Substitutions in an antibody Fv against a Halorubrum protein

The target is the Halobacterial output domain-containing protein from Halorubrum.

Target sequence: MTDVDRVAVESSAERGREHRDTYDWTATSPSAGVVETVATATGRDPLALPQLYDSVETDALDSLVRASGCGLSVTFGFAGCEVTAESDGTVSVRPLGADDDAEP

Starting design: VH: EVQLQQSGPGLVKPSQTLSLTCAISGDSIGRNFATQNWIRQSPSRGLEWLGRTNKYSPEGNDYAVSVKSRITINPDTSKNQFSLQLNSVTPEDTAVYYCARSKYSYSYKNLTIYFDVWGQGTMVTVSS VL: QAVVTQPASVSGSPGQSITISCTGTSSDVGYGLVFSWYQQHPGKAPKLIIYEDSKRASGISYRFSGSKSGNTASLTISGLQAEDEANYYCSSGSSAGSFGGGTKVTVL

Folding the sequences together gives this model.
């Protein structure tokens, strides 16, 4: 009973729609974190993904996210996903075209 | 420090299965930015990439066309190891076999891959 | 997948500089090829020396330098020493990795 109830609660739409990872930007570039998180979220090999540079200026992304320290957040489309990279180390990935209105 | 340690027999008879194991220390199998590979080297073929596995898509292991029908690479996360099985070997499979970690790099606007850590190598002779 | 070509051998005297070229022929990489270099002594595994065209791997001597022009990468060994005698392989990392045939460096 208890395990089934907890699983049902944990299967809410948030877990099914958004994938999130955390990185240390002093050890990992924001561009690397983005590609890794999208690869994990989509189940695709990083080499099979579109080139990130076609979606965002990668050097600019890296510099901006690393240099801010001020709670900066950058959101863009990549590989069929909405991607958000944050100066605190968070990368969030959500499939584009998800019905956001159906998820209260 | 990441190290790869290989084990397995050095002599295999034709038509049998070659089996090798690579144990990883200093890292966890399937980590971000890294994949696990098998590469072999012979005088006639040089360095030849055979395949890889990773945590993103285990059913999507990528194998070289030349061995795709005979090769299996299996991760074992509980032992922090991964294996190579090559079926129906012939003398042309005689080579030094290496396991290797590859890493992704995001420089120069392109994703790129390079092999930063190698196992010690295992000489495998296929002979009757 | 990129095909990479390198000379079979290069030789030099101690203290001289030598250069090994590596040329890729694939055009399917949108922003150009990116190269890595490996050193292999007899009976040993390959060892990464240069990645991302010009970055030295950890612990690699400054005598090793890499560069690229177009789809041709170059590995330069300055101050050539006896221990530099080895096989050197280039690889283009645009897909599964493609290795050149190797260059034997002989120290005269």
């Amino acid at each position: 009973m208890t395990d089934v109830d907890r699983v049902a609660v944990e299967s809410s739409a948030e877990r099914g729609r958004e994938h999130r990872d955390t990185y240390d930007w002093t050890a990992t570039s924001p561009s690397a974190g983005v590609v890794e998180t999208v690869a994990t979220a989509t189940g695709r090999d990083p080499l099979a993904l579109p080139q990130l540079y076609d979606s965002v200026e990668t050097d600019a992304l890296d510099s901006l996210v690393r240099a801010s320290g001020c709670g900066l957040s950058v959101t863009f489309g990549f590989a069929g996903c909405e991607v958000t990279a944050e100066s605190d180390g968070t990368v969030s990935v959500r499939p584009l075209g998800a019905d956001d209105d159906a998820e209260p | 420090e990441v190290q790869l340690q290989q084990s397995g027999p050095g002599l295999v008879k034709p038509s049998q299965t070659l089996s090798l194991t690579c144990a990883i220390s200093g890292d966890s199998i399937g980590r971000n930015f890294a994949t696990q590979n098998w590469i072999r080297q012979s005088p006639s073929r040089g360095l030849e990439w055979l395949g890889r596995t990773n945590k993103y898509s285990p059913e999507g292991n990528d194998y070289a066309v030349s061995v795709k029908s005979r090769i299996t690479i299996n991760p074992d996360t509980s032992k922090n190891q991964f294996s190579l099985q090559l079926n129906s070997v012939t003398p042309e499979d005689t080579a030094v076999y290496y396991c290797a970690r590859s890493k992704y790099s995001y420089s120069y606007k392109n994703l790129t891959i390079y092999f930063d850590v190698w196992g010690q190598g295992t000489m495998v002779t296929v002979s009757s | 997948q990129a095909v990479v070509t390198q000379p079979a051998s290069v030789s030099g005297s101690p203290g001289q500089s030598i250069t090994i070229s590596c040329t890729g022929t694939s055009s399917d990489v949108g922003y150009g090829l990116v190269f890595s270099w490996y050193q292999q002594h007899p009976g040993k595994a390959p060892k990464l020396i240069i990645y991302e065209d010009s970055k030295r791997a950890s612990g690699i001597s400054y005598r090793f330098s890499g560069s690229k022009s177009g789809n041709t990468a170059s590995l330069t060994i300055s101050g050539l020493q006896a221990e530099d005698e080895a096989n050197y392989y280039c690889s283009s990392g645009s897909s599964a990795g493609s290795f050149g045939g190797g260059t034997k460096v002989t120290v005269l």

All structures and outcomes here are computed from models of the interface, not measured.

1. H:Y56 hydrogen-bonds to the target's E36 and lies against E36, A39, T40 and P46. (H: and L: mark the binder's heavy and light chains, target residues have no prefix, and each chain is numbered sequentially.) How does H:Y56L affect the thermodynamic favourability of binding? Prediction: It goes down, and the starting sequence remains the working design. The mutant cannot be placed reliably on the target. Leucine lacks both the ring and the hydroxyl, so it probably gives up packing and polar contact together.

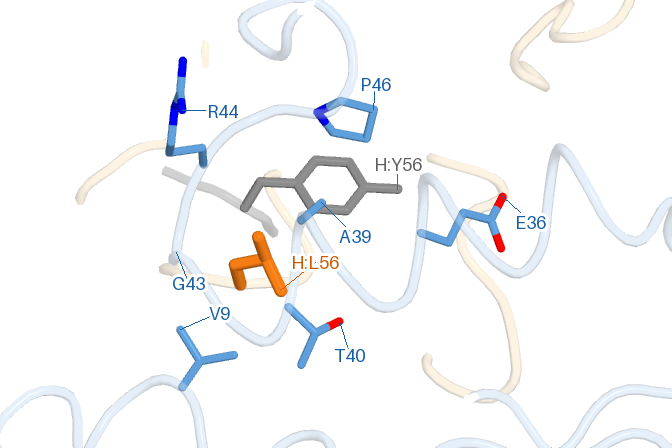
H:Y56L near E36, A39, T40 and P46, with the old side chain gray, the new one orange and target residues blue. Each close-up shows one of several predicted models, with close polar atoms joined by dashes; the discussion ignores those that don't recur across predictions.

2. H:K109 rests on Y53, L:Y31 touches Q51 and Y53 and hydrogen-bonds to D54, and L:S94 grazes L47. Is binding tighter or looser after H:K109G+L:Y31R+L:S94T? Prediction: Looser. No dependable pose emerges. Changing two partners of Y53 at once may be responsible, but the effects cannot be separated.

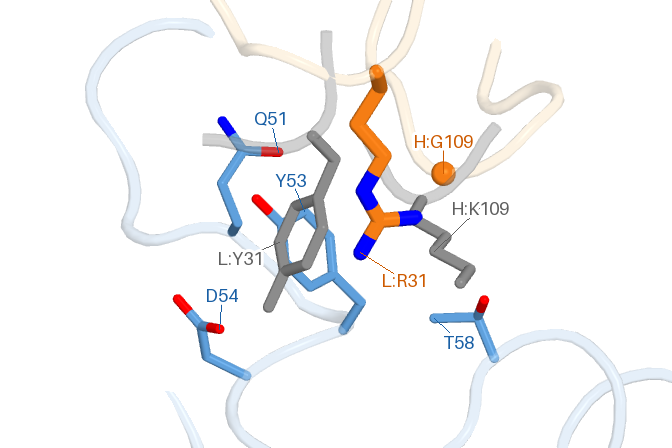
L:Y31R and H:K109G beside Q51, Y53, D54 and T58.

3. H:R52 forms a salt bridge with D45. Would one expect H:R52M to bind less well than the working design? Prediction: Yes, much weaker binding is expected. The mutant's position on the target is uncertain. Methionine is long but neutral, so losing a positive charge and hydrogen-bond donors beside acidic D45 is plausibly part of the cost.

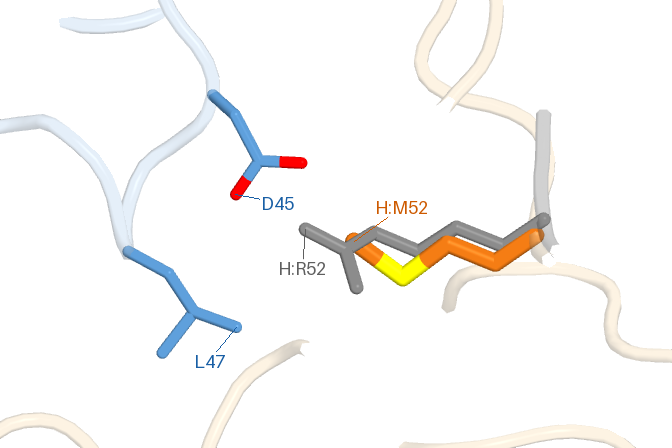
H:R52M laid onto the earlier design's pose, with D45 and L47.

4. H:Y104 hydrogen-bonds to D45 and covers P46 and L47, while L:S94 and L:S95 only brush L47. Does H:Y104W+L:S94G+L:S95L favour or disfavour binding? Prediction: It does neither, and the working design is unchanged. H:W104 contacts A32, V35, E36 and P46, L:L95 meets L47, and L:G94 stays marginal. The added packing may offset the lost bond to D45.

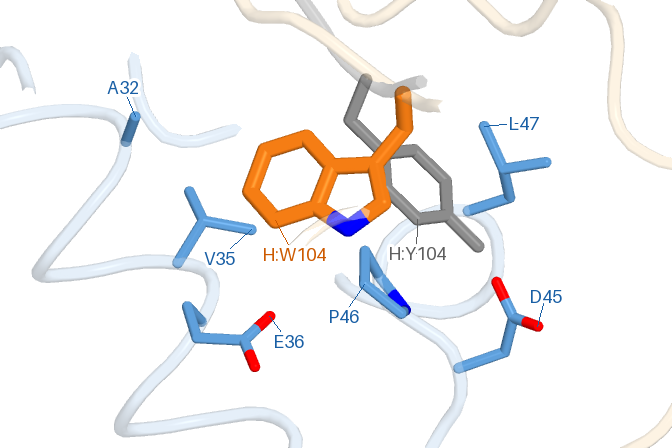
H:Y104W among A32, V35, E36, D45, P46 and L47.

5. H:L111, in CDR-H3, sits against P46 and L47. Would H:L111V make this binder worse or better? Prediction: Better, and the mutant becomes the working design. H:V111 keeps the P46 contact, and elsewhere H:K55 gains a salt bridge with E36. The shorter hydrophobic side chain may let neighbouring loops settle more favourably.

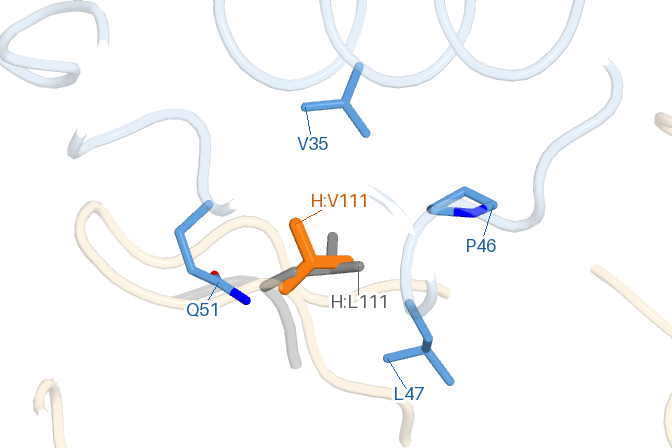
H:L111V with V35, P46, L47 and Q51.

6. H:Y56 now spans E36, A39, T40, G43, D45 and P46, still hydrogen-bonding to E36. What does H:Y56E do to the favourability of binding? Prediction: It falls sharply. H:E56 holds no lasting contact and the pose shifts, with H:Y106 reaching P46 but H:F33 leaving Y23, T28 and A32. Glutamate removes the ring and is probably repelled by E36 and D45.

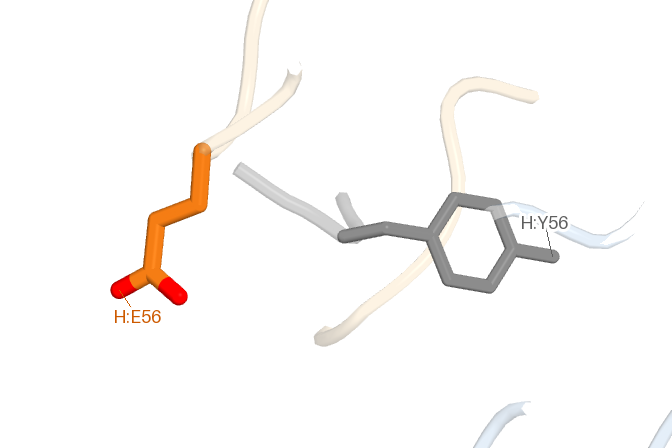
H:Y56E, with the earlier binder laid onto the new pose.

7. H:Y56 bonds to E36, H:Y106 lies on A32 and V35, and H:K109 touches Y53. Tighter or looser binding after H:Y56F+H:Y106R+H:K109R? Prediction: Much looser. There is no trustworthy pose to inspect. Removing the hydroxyl that bonds to E36 and placing a charge on a nonpolar patch are both possible causes.

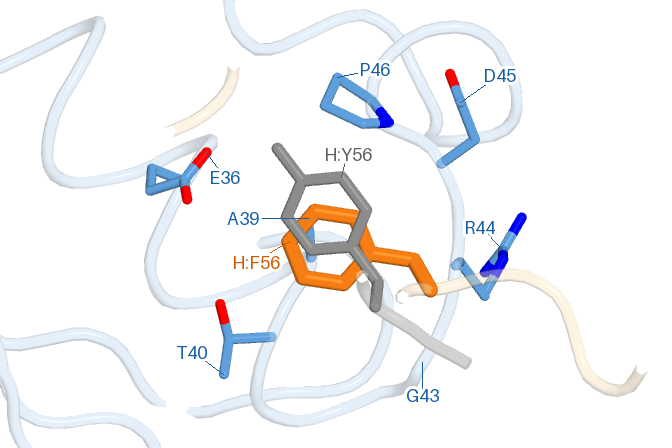
H:Y56F laid onto the earlier design's pose, near E36, A39, T40 and P46.

8. H:Y104 bonds to D45 and lies along D45, P46 and L47; H:Y106 meets A32 and V35, and H:K109 meets Y53. Should H:Y104W+H:Y106L+H:K109R bind less well than the working design? Prediction: No, better binding is expected, and all three are carried forward. H:W104 covers A32, V35, E36 and P46, H:L106 touches S31, and H:R109 adds a hydrogen bond to Y53. Both H:W104 and the H:F33 backbone bond to E36, although H:Y108 and L:Y31 lose packing around Y53. The broad indole may suit the helix surface, but no substitution can take sole credit.

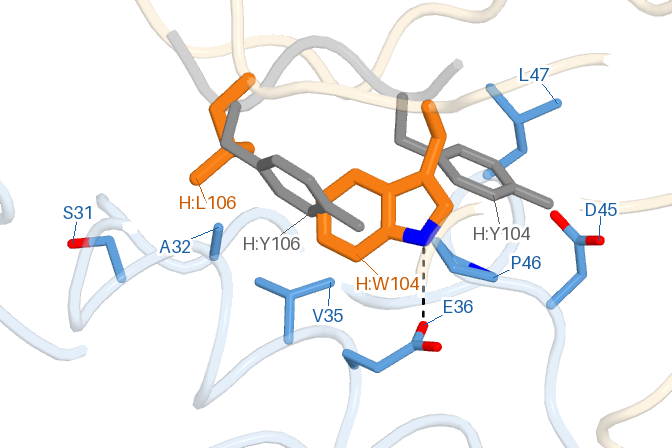
H:Y104W and H:Y106L with S31, A32, V35, E36 and P46.

9. H:F33 contacts Y23, T28, A32 and E36, H:R109 bonds to Y53, and L:G30 skims Q51. Does H:F33Y+H:R109E+L:G30R help or hinder binding? Prediction: Neither, so the working design stands. H:Y33 has no stable contact, and H:E109 bonds to T58 but sits near the like-charged D59. L:R30 gains a salt bridge with D54 and a backbone hydrogen bond to Y53, which may balance those drawbacks.

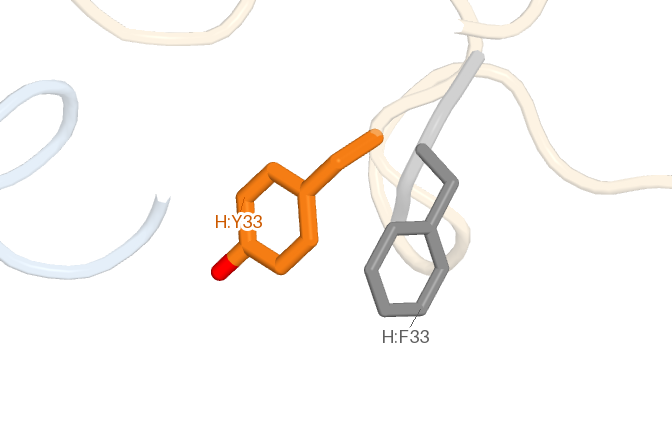
H:F33Y, with the earlier binder superimposed on the new pose.

10. H:N110 hydrogen-bonds to Q51, whereas H:A34, H:G60 and L:S95 make no persistent contact. Would H:A34V+H:G60N+H:N110Q+L:S95G worsen or improve binding? Prediction: It improves binding, and all four enter the working design. H:V34 and H:N60 remain unengaged, H:Q110 only grazes Q51, L:G95 brushes L47, and H:R52 loses its salt bridge with D45. These contacts do not explain the gain.

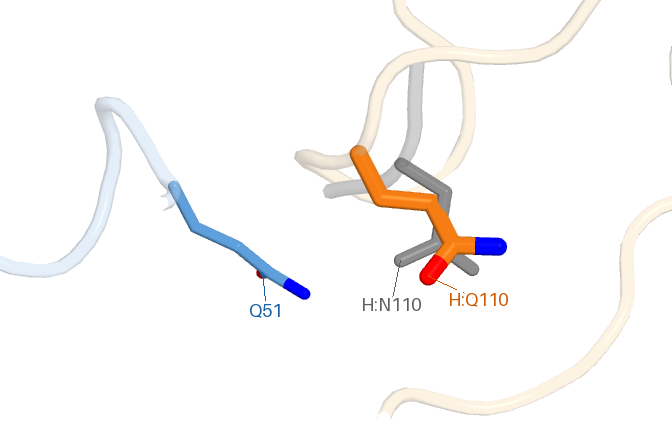
H:N110Q beside Q51.

11. H:N32 touches E36, H:R109 rests on Y53 and now pairs with D59, H:V111 contacts P46 and L47, and L:S94 skims L47. How does the favourability of binding respond to H:N32S+H:R109G+H:V111L+L:S94T? Prediction: It drops a long way. H:S32 bonds to E36 and the H:G109 backbone to T58, while H:L111 and L:T94 keep their predecessors' partners. The arginine's contacts disappear, as does the bond from H:W104 to E36. Those losses and the reversal of mutant 5 could all contribute.

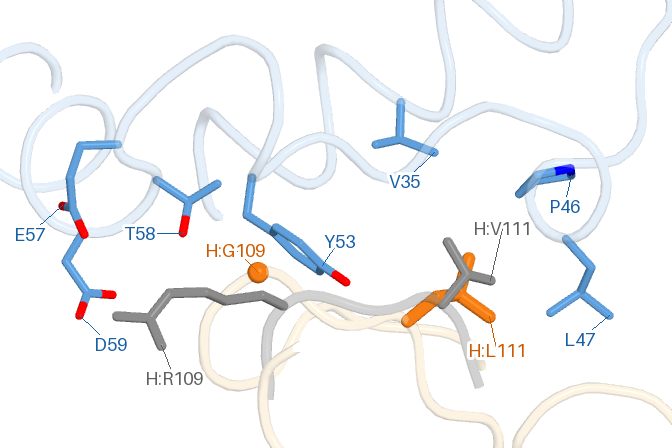
H:R109G and H:V111L with P46, L47, Y53, T58 and D59.

12. H:N32 touches E36, H:Y56 bonds to it, H:S57 lies against G43, and H:V111 meets P46 and L47. Does H:N32P+H:Y56F+H:S57A+H:V111Y tighten or loosen binding? Prediction: It loosens it. H:P32 and H:A57 keep the same neighbours, H:Y111 reaches further and bonds to the P50 and L52 backbones, and CDR-H2 gains polar contacts with G43 and D45. Yet H:F56 touches only T40, and losing the tyrosine's hydrogen bond and broad footprint may outweigh these additions.

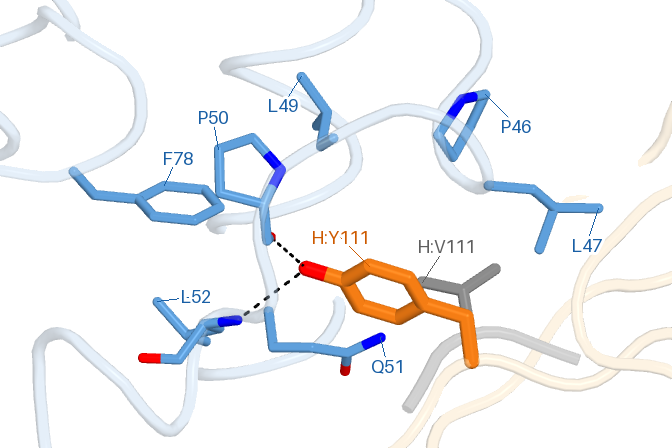
H:V111Y among L47, L49, P50, Q51 and L52.

13. H:S57, in CDR-H2, sits against G43. Would one anticipate weaker binding from H:S57F? Prediction: Yes, far weaker. H:F57 still touches G43, but H:Y56 loses its packing against E36 and P46, while H:N60 and H:L106 pick up contacts. The bulky ring probably pushes the adjacent tyrosine out of position.

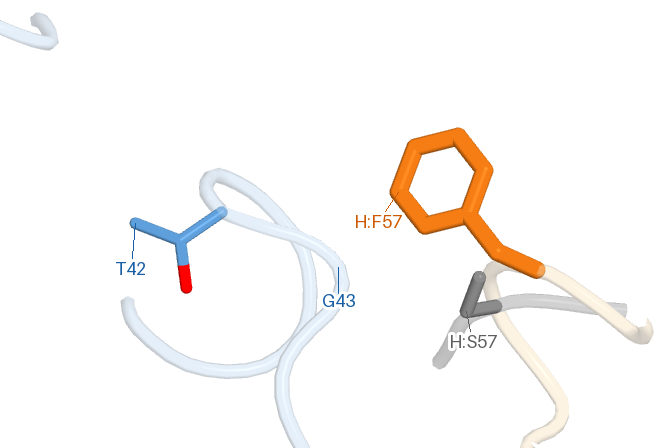
H:S57F next to T42 and G43.

14. H:R52 now only brushes D45 and L47, H:S57 meets G43, L:Y31 rests on Q51, and L:G93 grazes L47. Does H:R52I+H:S57E+L:Y31M+L:G93R favour or disfavour binding? Prediction: It strongly disfavours it. H:I52 contacts D45 and L:R93 contacts L47, but H:E57 hardly reaches G43 and L:M31 disengages. H:Y56, though not substituted, loses its hold on E36 and A39, which may account for much of the decline.

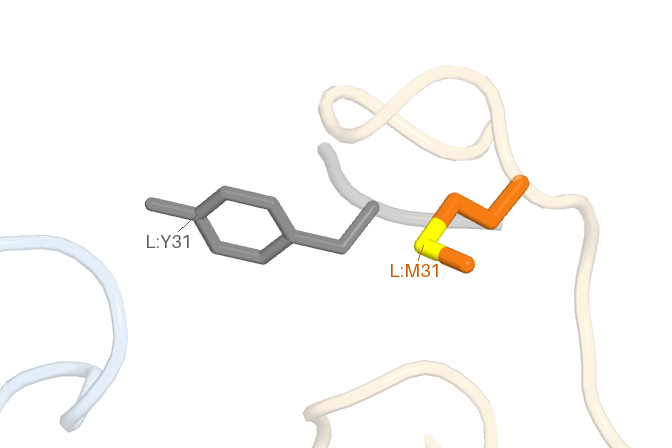
L:Y31M, with the earlier binder overlaid on the new pose.

15. H:F33 covers Y23, T28, A32 and E36; H:S57 meets G43, H:L106 touches S31 and V35, and H:R109 engages Y53 and D59. Would H:F33H+H:S57T+H:L106G+H:R109I make a worse binder or a better one? Prediction: A much worse one. The model finds no convincing placement. Reduced hydrophobic surface and a lost salt bridge are plausible causes, though neither is isolated.

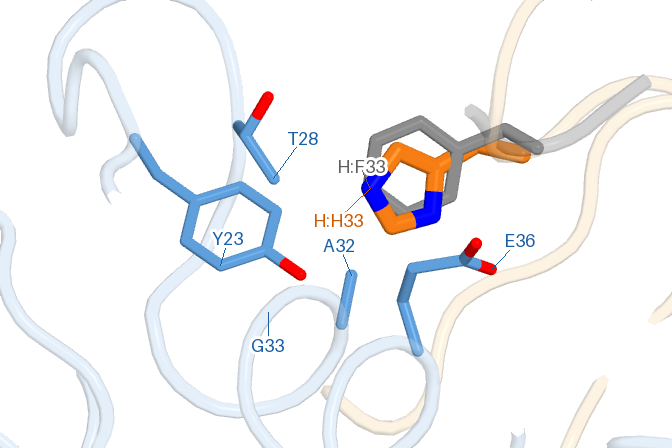
H:F33H with Y23, T28, A32, G33 and E36.

16. L:Y31, in CDR-L1, leans on Q51. How is the favourability of binding affected by L:Y31R? Prediction: It is essentially unaffected, and the tyrosine stays. L:R31 makes only glancing contact with L47, L49 and Q51, while H:R52 regains its salt bridge with D45. This light-chain position appears to contribute little in the working design.

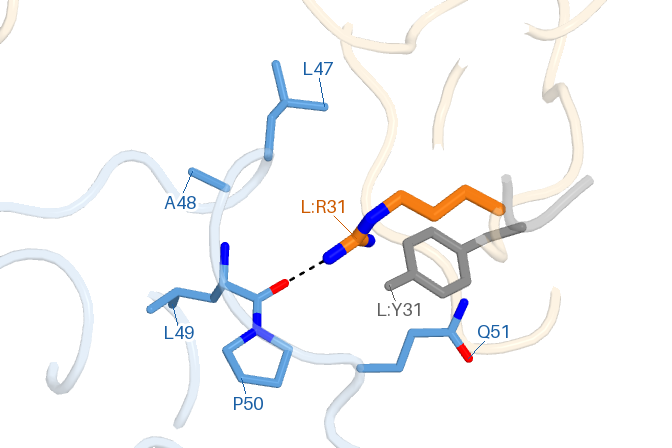
L:Y31R near L47, L49 and Q51.

17. H:T35, in CDR-H1, has no consistent contact with the target. Tighter or looser binding after H:T35Y? Prediction: Tighter, and this becomes the working design. H:Y35 lies against D45 and hydrogen-bonds to it. Tyrosine seems to span a gap that threonine cannot, bringing a hydroxyl to the acidic residue.

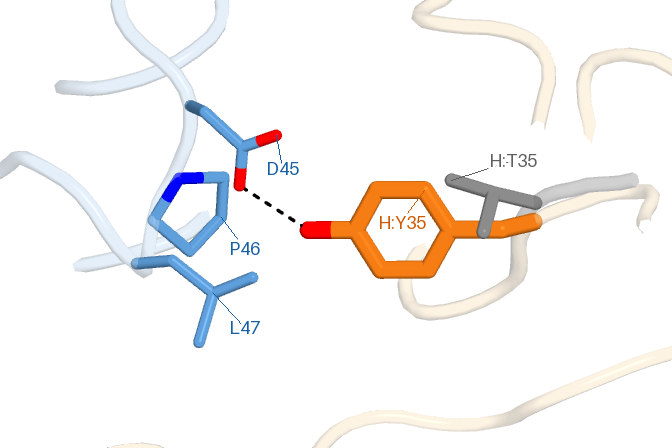
H:T35Y with D45, P46 and L47.

18. H:G30 makes no stable contact, H:L106 touches S31 and V35, and H:I113 rests on L47. Does H:G30T+H:L106Y+H:I113L work for or against binding? Prediction: Neither, and the working design is retained. H:T30 stays unengaged and H:L113 keeps L47. H:Y106 adds A32, L52, T58 and a bond to the Y53 backbone, but H:W104 loses its bond to E36, so the changes may cancel.

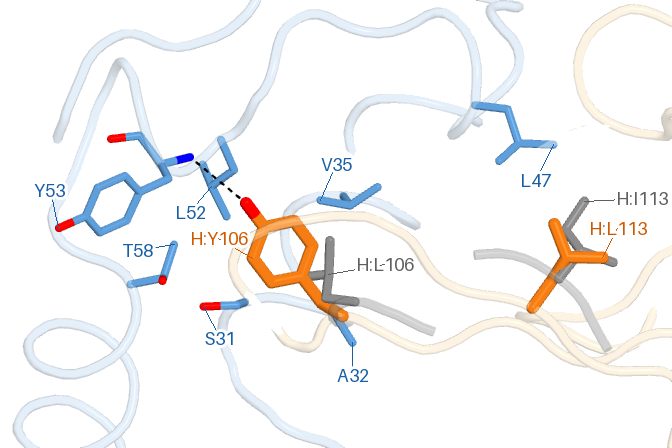
H:L106Y and H:I113L with S31, V35, L47, L52, Y53 and T58.

The best design is mutant 17, predicted to bind far better than the start. It carries H:A34V+H:T35Y+H:G60N+H:Y104W+H:Y106L+H:K109R+H:N110Q+H:L111V+L:S95G.

Final design: VH: EVQLQQSGPGLVKPSQTLSLTCAISGDSIGRNFVYQNWIRQSPSRGLEWLGRTNKYSPENNDYAVSVKSRITINPDTSKNQFSLQLNSVTPEDTAVYYCARSKWSLSYRQVTIYFDVWGQGTMVTVSS VL: QAVVTQPASVSGSPGQSITISCTGTSSDVGYGLVFSWYQQHPGKAPKLIIYEDSKRASGISYRFSGSKSGNTASLTISGLQAEDEANYYCSSGSGAGSFGGGTKVTVL

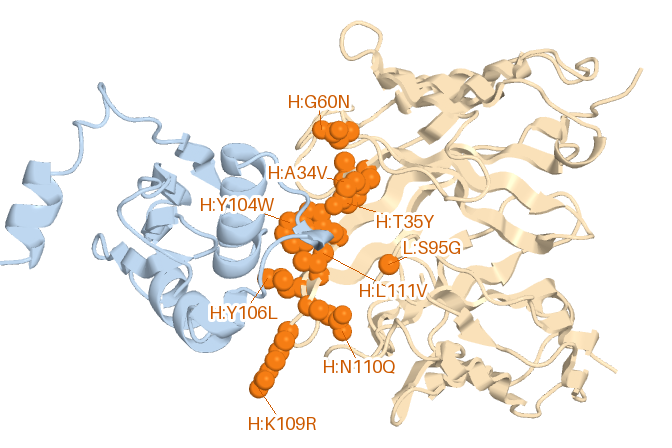
The whole final complex, with the target pale blue, the binder pale orange and side chains that differ from the start as orange spheres.

The predictions favour a heavy-chain interface that offers hydrogen-bond donors and positive charge to the target's E36 and D45 while covering the nonpolar surface around them. At E36, they favour the ring and hydroxyl of H:Y56, supported by aromatic H:F33 and H:W104 and basic H:K55. At D45, they favour H:Y35 and H:R52, although the arginine's salt bridge comes and goes and may not be its whole role.

Compact hydrophobic side chains at H:V111 and H:I113 suit P46 and L47. Leucine or tyrosine at H:106 can cover S31 and V35, and a long side chain such as H:R109 can lie on Y53, though these two positions were only changed alongside others. L:31 accepts either tyrosine or arginine.

The predictions disfavour replacing H:Y56, especially with an acid, crowding it with a bulky residue at H:57, or removing the charge at H:52. Extra contacts elsewhere are not expected to make up for dislodging that tyrosine.